Side-chain changes in a minibinder against a Streptomycetaceae homeodomain-like protein

The site on this homeodomain-like domain-containing protein from Streptomycetaceae poses a problem of mixed chemistry. Its helices display hydrophobic side chains among amides and charges of both signs, so a partner has to cover nonpolar surface while compensating the polar groups it takes out of water. The binder is a 76-residue helical minibinder. All structures and outcomes here are computed predictions, and none is measured.

Target sequence: MGDEEVQRVSDALEAVEQIADREERVRAKSRIMANQVQRNKVWSRERTELIRELWDNGNGLSYRQIADRLSIKLSTVQDAFRDYRGSGSHRPKATKPEET

Starting binder: MTDEELKKMTLKELLIELSDTMDTNNRIADILEAAAAGGPGGGRLTPEEMAENWQALADTTTMFFRLLRAIAEKAS

Each mutant is made from the best design so far, called the parent, and compared with it. Changes are always in the binder.

1. In silico, the Lys8→Ala, Leu15→Arg, Arg69→Lys mutant improves in affinity over the starting design. Position 8 has no lasting contact in either form, and Arg15 lies against target Ser71 as the leucine does. Position 69 trades a salt bridge with target Glu14 for packing against target Val6. These contacts offer no clear reason for the gain. The mutant becomes the parent.

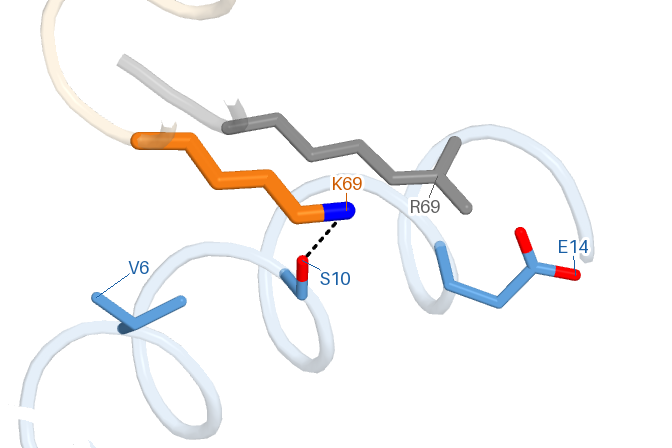
Arg69→Lys near target Val6, Ser10 and Glu14, with the old side chain gray, the new one orange and target residues blue. Each close-up shows one of several predicted models, with close polar atoms joined by dashes; the text goes by what most predictions agree on, which may be fewer bonds.

2. For Ala58→Ser with Phe65→Leu, predicted affinity is lower than the parent's. In the parent, Ala58 only grazes target Met33, while Phe65 rests against target Leu13 and Gln36. Leucine may cover that patch less fully than a broad ring, but the mutant cannot be placed reliably and the changes are not separated. The parent stays.

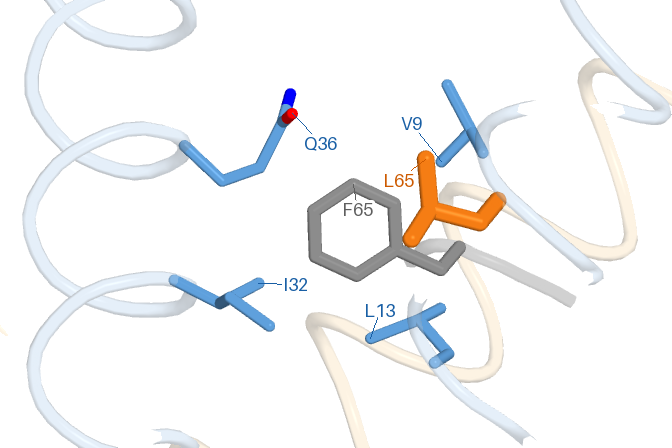
Phe65→Leu beside target Val9, Leu13, Ile32 and Gln36.

3. With Asp20→His and Glu73→Leu, predicted engagement with the target fades. Binder Glu73 has no regular partner, but Asp20 lies against target Lys73 and forms a salt bridge with it. A mostly neutral histidine would probably forfeit that attraction, although its placement is uncertain. Neither change is kept.

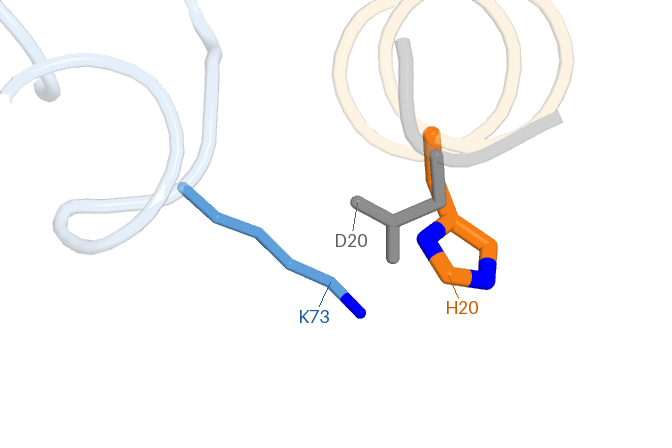
Asp20→His beside target Lys73.

4. The Ala58→Ser, Thr62→Asp, Phe65→Leu mutant is expected to bind less tightly than the parent. It repeats mutant 2 and adds a carboxylate at a position with no persistent target contact. Again no dependable complex emerges, and the added charge evidently fails to rescue the other changes.

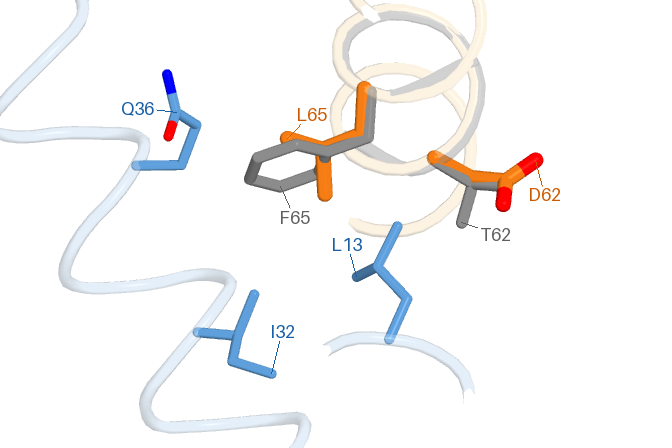
Phe65→Leu and Thr62→Asp, laid onto the parent's pose, with target Leu13, Ile32 and Gln36.

5. Asp23→Tyr, Thr61→Tyr and Ala72→Leu together produce much looser predicted binding. The parent's Asp23 pairs with target Arg47, its Thr61 contacts target Met33 and Gln36, and its Ala72 meets target Val6. With no trustworthy geometry for the mutant, lost charge pairing and crowding by larger side chains are both plausible causes. The parent is retained.

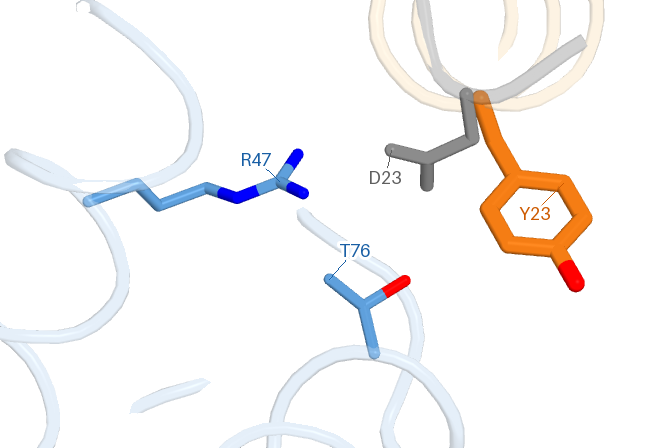
Asp23→Tyr, laid onto the parent's pose, with target Arg47 and Thr76.

6. Computed affinity for the Ala58→Leu, Phe64→Tyr, Phe65→Leu mutant declines relative to the parent. Binder Phe64 normally sits against target Gln36 and Trp43, where an added hydroxyl might be shielded from water without finding a partner. The mutant, whose arrangement is unresolved, also loses the ring at 65 and adds bulk near target Met33. It is set aside.

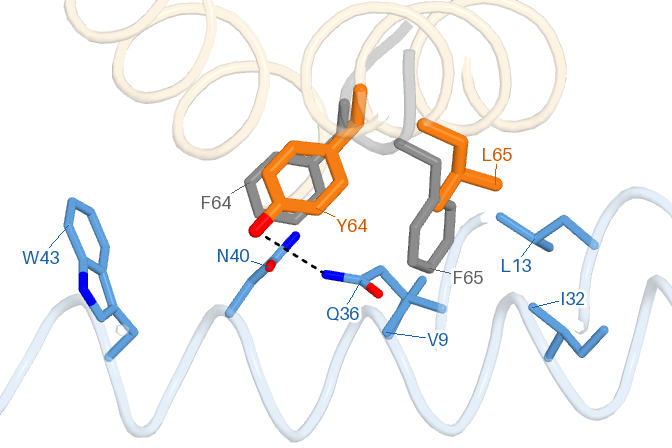
Phe65→Leu and Phe64→Tyr among target Leu13, Ile32, Gln36 and Trp43.

7. For Lys12→Ser with Asp23→Ser, predicted affinity is far lower. In the parent, Lys12 forms a salt bridge with target Asp68, and Asp23 with target Arg47. Serine is short and uncharged and can reproduce neither pairing, which may explain why no convincing complex is found. Both original residues stay.

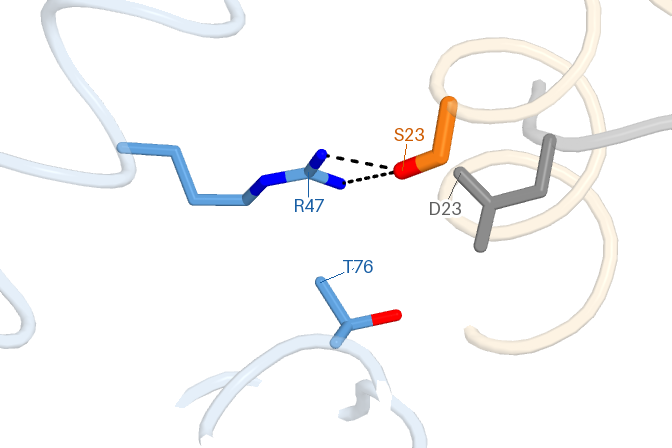
Asp23→Ser near target Arg47 and Thr76.

8. With Leu57→Lys and Phe64→Ala, modelled engagement fades sharply. The parent's Leu57 covers target Met33 and Val37, so lysine would bring a charge onto nonpolar surface. Alanine, meanwhile, removes the ring that meets target Gln36 and Trp43. Either could undermine the packing, though the mutant's orientation is unclear, and neither is adopted.

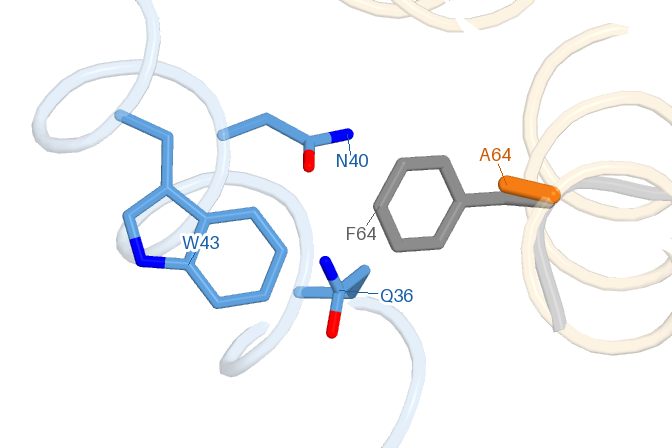
Phe64→Ala, laid onto the parent's pose, with target Gln36, Asn40 and Trp43.

9. The Met22→Gln, Lys69→Ala mutant is predicted to bind less tightly. Binder Met22 fits against target Asn40, Trp43 and Ser44, and glutamine, though similar in length, is costlier to take out of water. Shortening Lys69 may also give up its contact with target Val6. No firm structure distinguishes these explanations, and the parent stands.

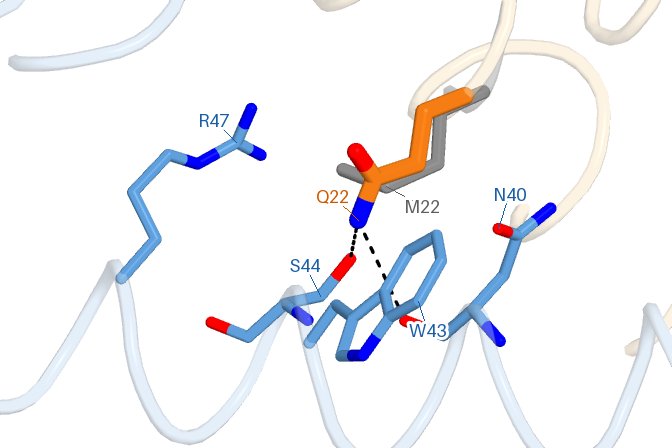
Met22→Gln among target Asn40, Trp43, Ser44 and Arg47.

10. Lys12→Val, Asn25→Arg and Glu73→Asp produce much looser computed binding. Valine cannot keep the salt bridge to target Asp68, and a long arginine may not reproduce the hydrogen bond from binder Asn25 to target Asn40. Binder Glu73 has no stable contact to lose. This reasoning rests on the parent, which is kept, because the mutant has no well-defined placement.

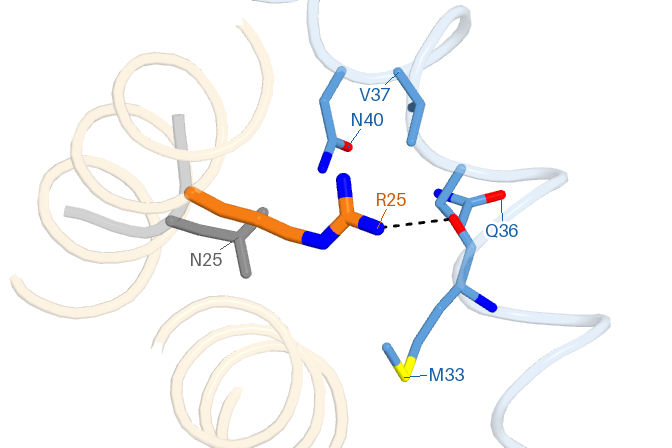
Asn25→Arg near target Met33, Gln36, Val37 and Asn40.

11. In silico, the Arg15→Ser, Ala29→Phe, Thr61→Leu mutant improves greatly in affinity over the parent. Phe29 keeps the alanine's contact with target Val37 and extends to target Lys41, whose methylene chain can support a ring. Leu61 retains target Met33 and Gln36 and also reaches Val37, while Ser15 only brushes target Ser71. Elsewhere, binder Lys69 gains a salt bridge with target Glu14, and binder Leu57 leaves target Met33. Fuller nonpolar coverage around target Val37 is a reasonable explanation, though no single change can be credited. This becomes the parent.

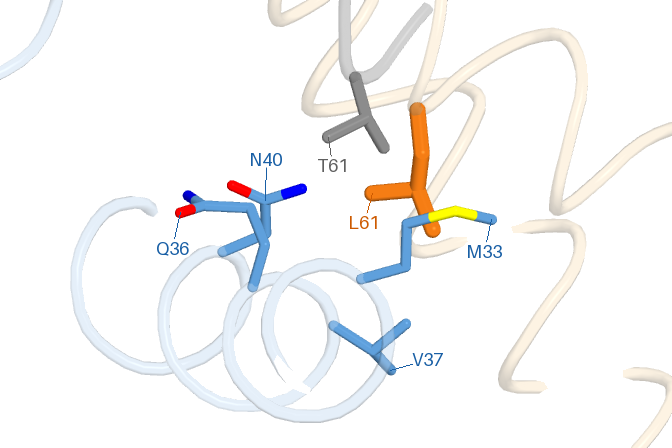
Thr61→Leu beside target Met33, Gln36, Val37 and Asn40.

12. For Asp20→Glu, Phe29→Ala and Phe65→Ile, predicted affinity is far lower than the new parent's. Glu20 preserves the salt bridge with target Lys73, but Ala29 no longer reaches target Lys41, and Ile65 meets target Val9 in place of Leu13, Ile32 and Gln36. Binder Asn26 loses its hydrogen bond to the target Asn40 backbone and its packing against Lys41, and binder Lys69 parts from target Glu14. A new hydrogen bond from Ser15 to the target Ser71 backbone does not compensate. The missing rings seem the likeliest cause, and the parent stays.

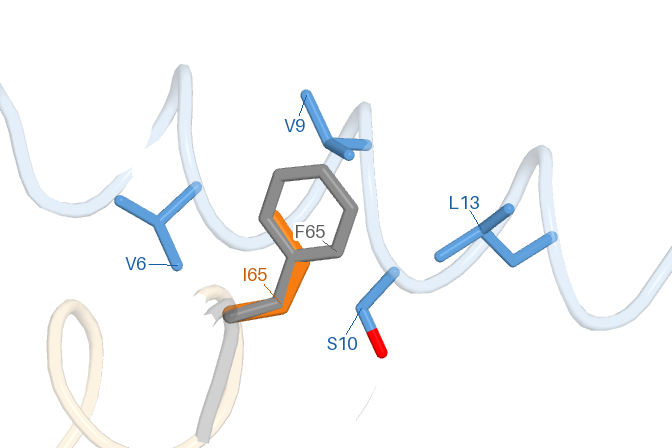
Phe65→Ile, with the parent laid onto the mutant's pose, near target Val6, Val9, Ser10 and Leu13.

13. With Met22→Tyr, Asp23→Gln and Lys69→Pro, predicted engagement falls away steeply. The changes remove the charges that pair with target Arg47 and Glu14, and put a rigid ring where flexible methionine meets target Trp43. Proline may also distort the binder's third helix. No reliable bound structure results, and nothing carries forward.

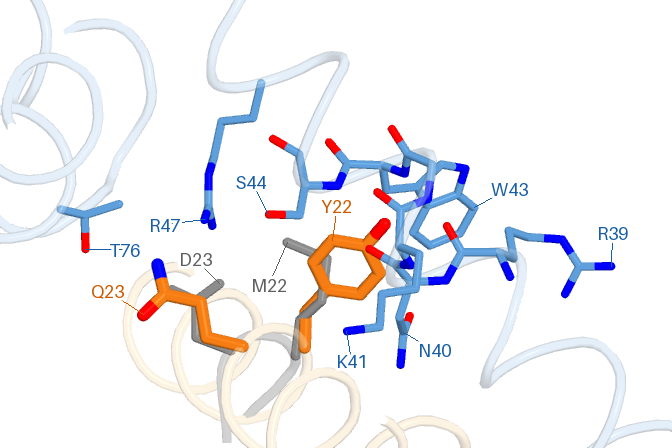
Met22→Tyr and Asp23→Gln, laid onto the parent's pose, near target Asn40, Trp43, Ser44 and Arg47.

14. The Ile16→Met, Asn26→Ser, Ala58→Ser mutant is expected to bind far less tightly. The parent's Ile16 lies along target loop residues Ile72 and Lys73 and makes a main-chain hydrogen bond with Ser71. Methionine might seat that backbone differently, and serine at 26 may be too short to reach the target Asn40 backbone. Position 58 has little contact to lose. The mutant's geometry is uncertain, and it is dropped.

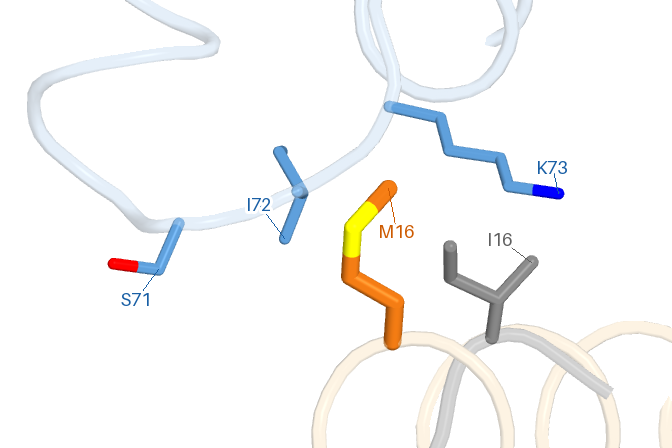
Ile16→Met beside target Ser71, Ile72 and Lys73.

15. Ser15→Arg with Ala58→Ser produces tighter predicted binding than the parent. Arginine restores packing against target Ser71 and now forms a salt bridge with target Asp3, whereas Ser58, like the alanine, only skims target Met33. The new charge pair is the more visible explanation, but the changes arrive together. Both carry forward into the new parent.

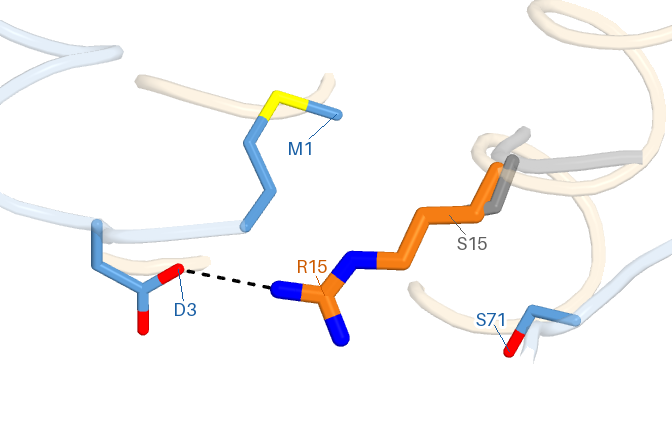
Ser15→Arg near target Met1, Asp3 and Ser71.

16. Computed affinity for the Leu61→Thr, Phe65→Leu mutant declines steeply. In the parent, Leu61 and Phe65 sit a helical turn apart and together cover target Leu13, Ile32, Met33, Gln36 and Val37. Shrinking both probably thins a continuous hydrophobic ridge, although the mutant cannot be positioned with confidence. The parent is unchanged.

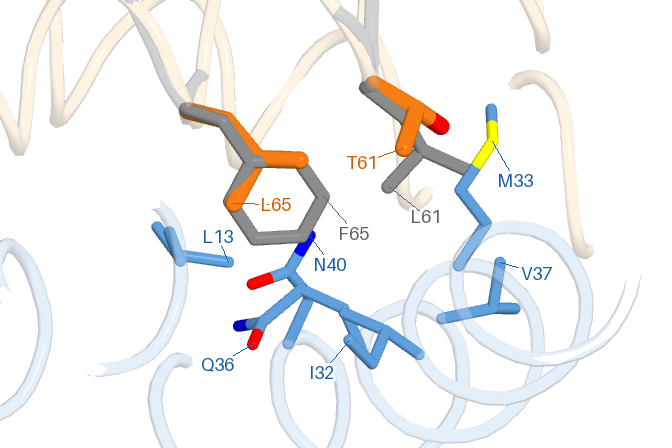
Phe65→Leu and Leu61→Thr, laid onto the parent's pose, with target Leu13, Ile32, Met33, Gln36 and Val37.

17. For Pro40→Lys, Leu61→Thr and Phe65→Leu, predicted affinity is far lower than the parent's. This is mutant 16 with an extra change in a binder loop, at a position without sustained target contact. The complex is again poorly defined, and the lysine apparently does nothing to replace the packing. The parent is kept.

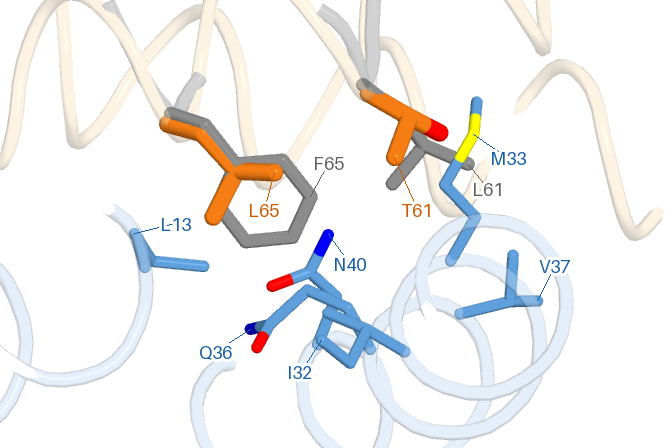
Phe65→Leu and Leu61→Thr, superposed on the parent's pose, near target Leu13, Ile32, Met33, Gln36 and Val37.

The best design overall is mutant 15, predicted to bind far better than the start. It carries Lys8→Ala, Leu15→Arg, Ala29→Phe, Ala58→Ser, Thr61→Leu and Arg69→Lys.

Final binder: MTDEELKAMTLKELRIELSDTMDTNNRIFDILEAAAAGGPGGGRLTPEEMAENWQALSDTLTMFFRLLKAIAEKAS

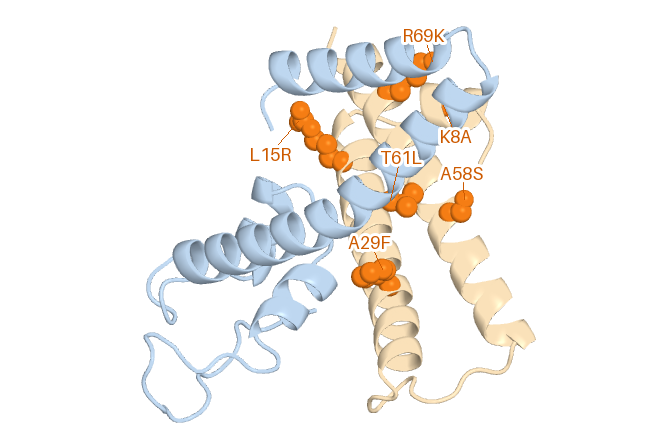
The final complex, with the target pale blue, the binder pale orange and the side chains that differ from the start as orange spheres.

For this target, the predictions favor broad hydrophobic coverage from the binder's second and third helices. Binder Phe29, Leu57 and Leu61 gather around target Val37, Phe65 covers target Leu13 and Ile32, and Met22 and Phe64 meet target Trp43. Binder Ile16 lies along the loop at target Ser71, while Asn25 and Asn26 supply hydrogen bonds around target Asn40.

They also favor complementary charges around that packing. Binder positions 12, 15 and 69 offer cations to target Asp68, Asp3 and Glu14, respectively, and positions 20, 23 and 30 offer carboxylates to target Lys73, Arg47 and Lys41. Because the changes come in groups, each residue's role remains an inference, but every mutant that loses Lys12, Met22, Asp23, Phe64 or Phe65 fares worse. The predictions therefore argue against neutralizing paired charges, trimming the aromatic rings or putting polar groups into the hydrophobic contacts.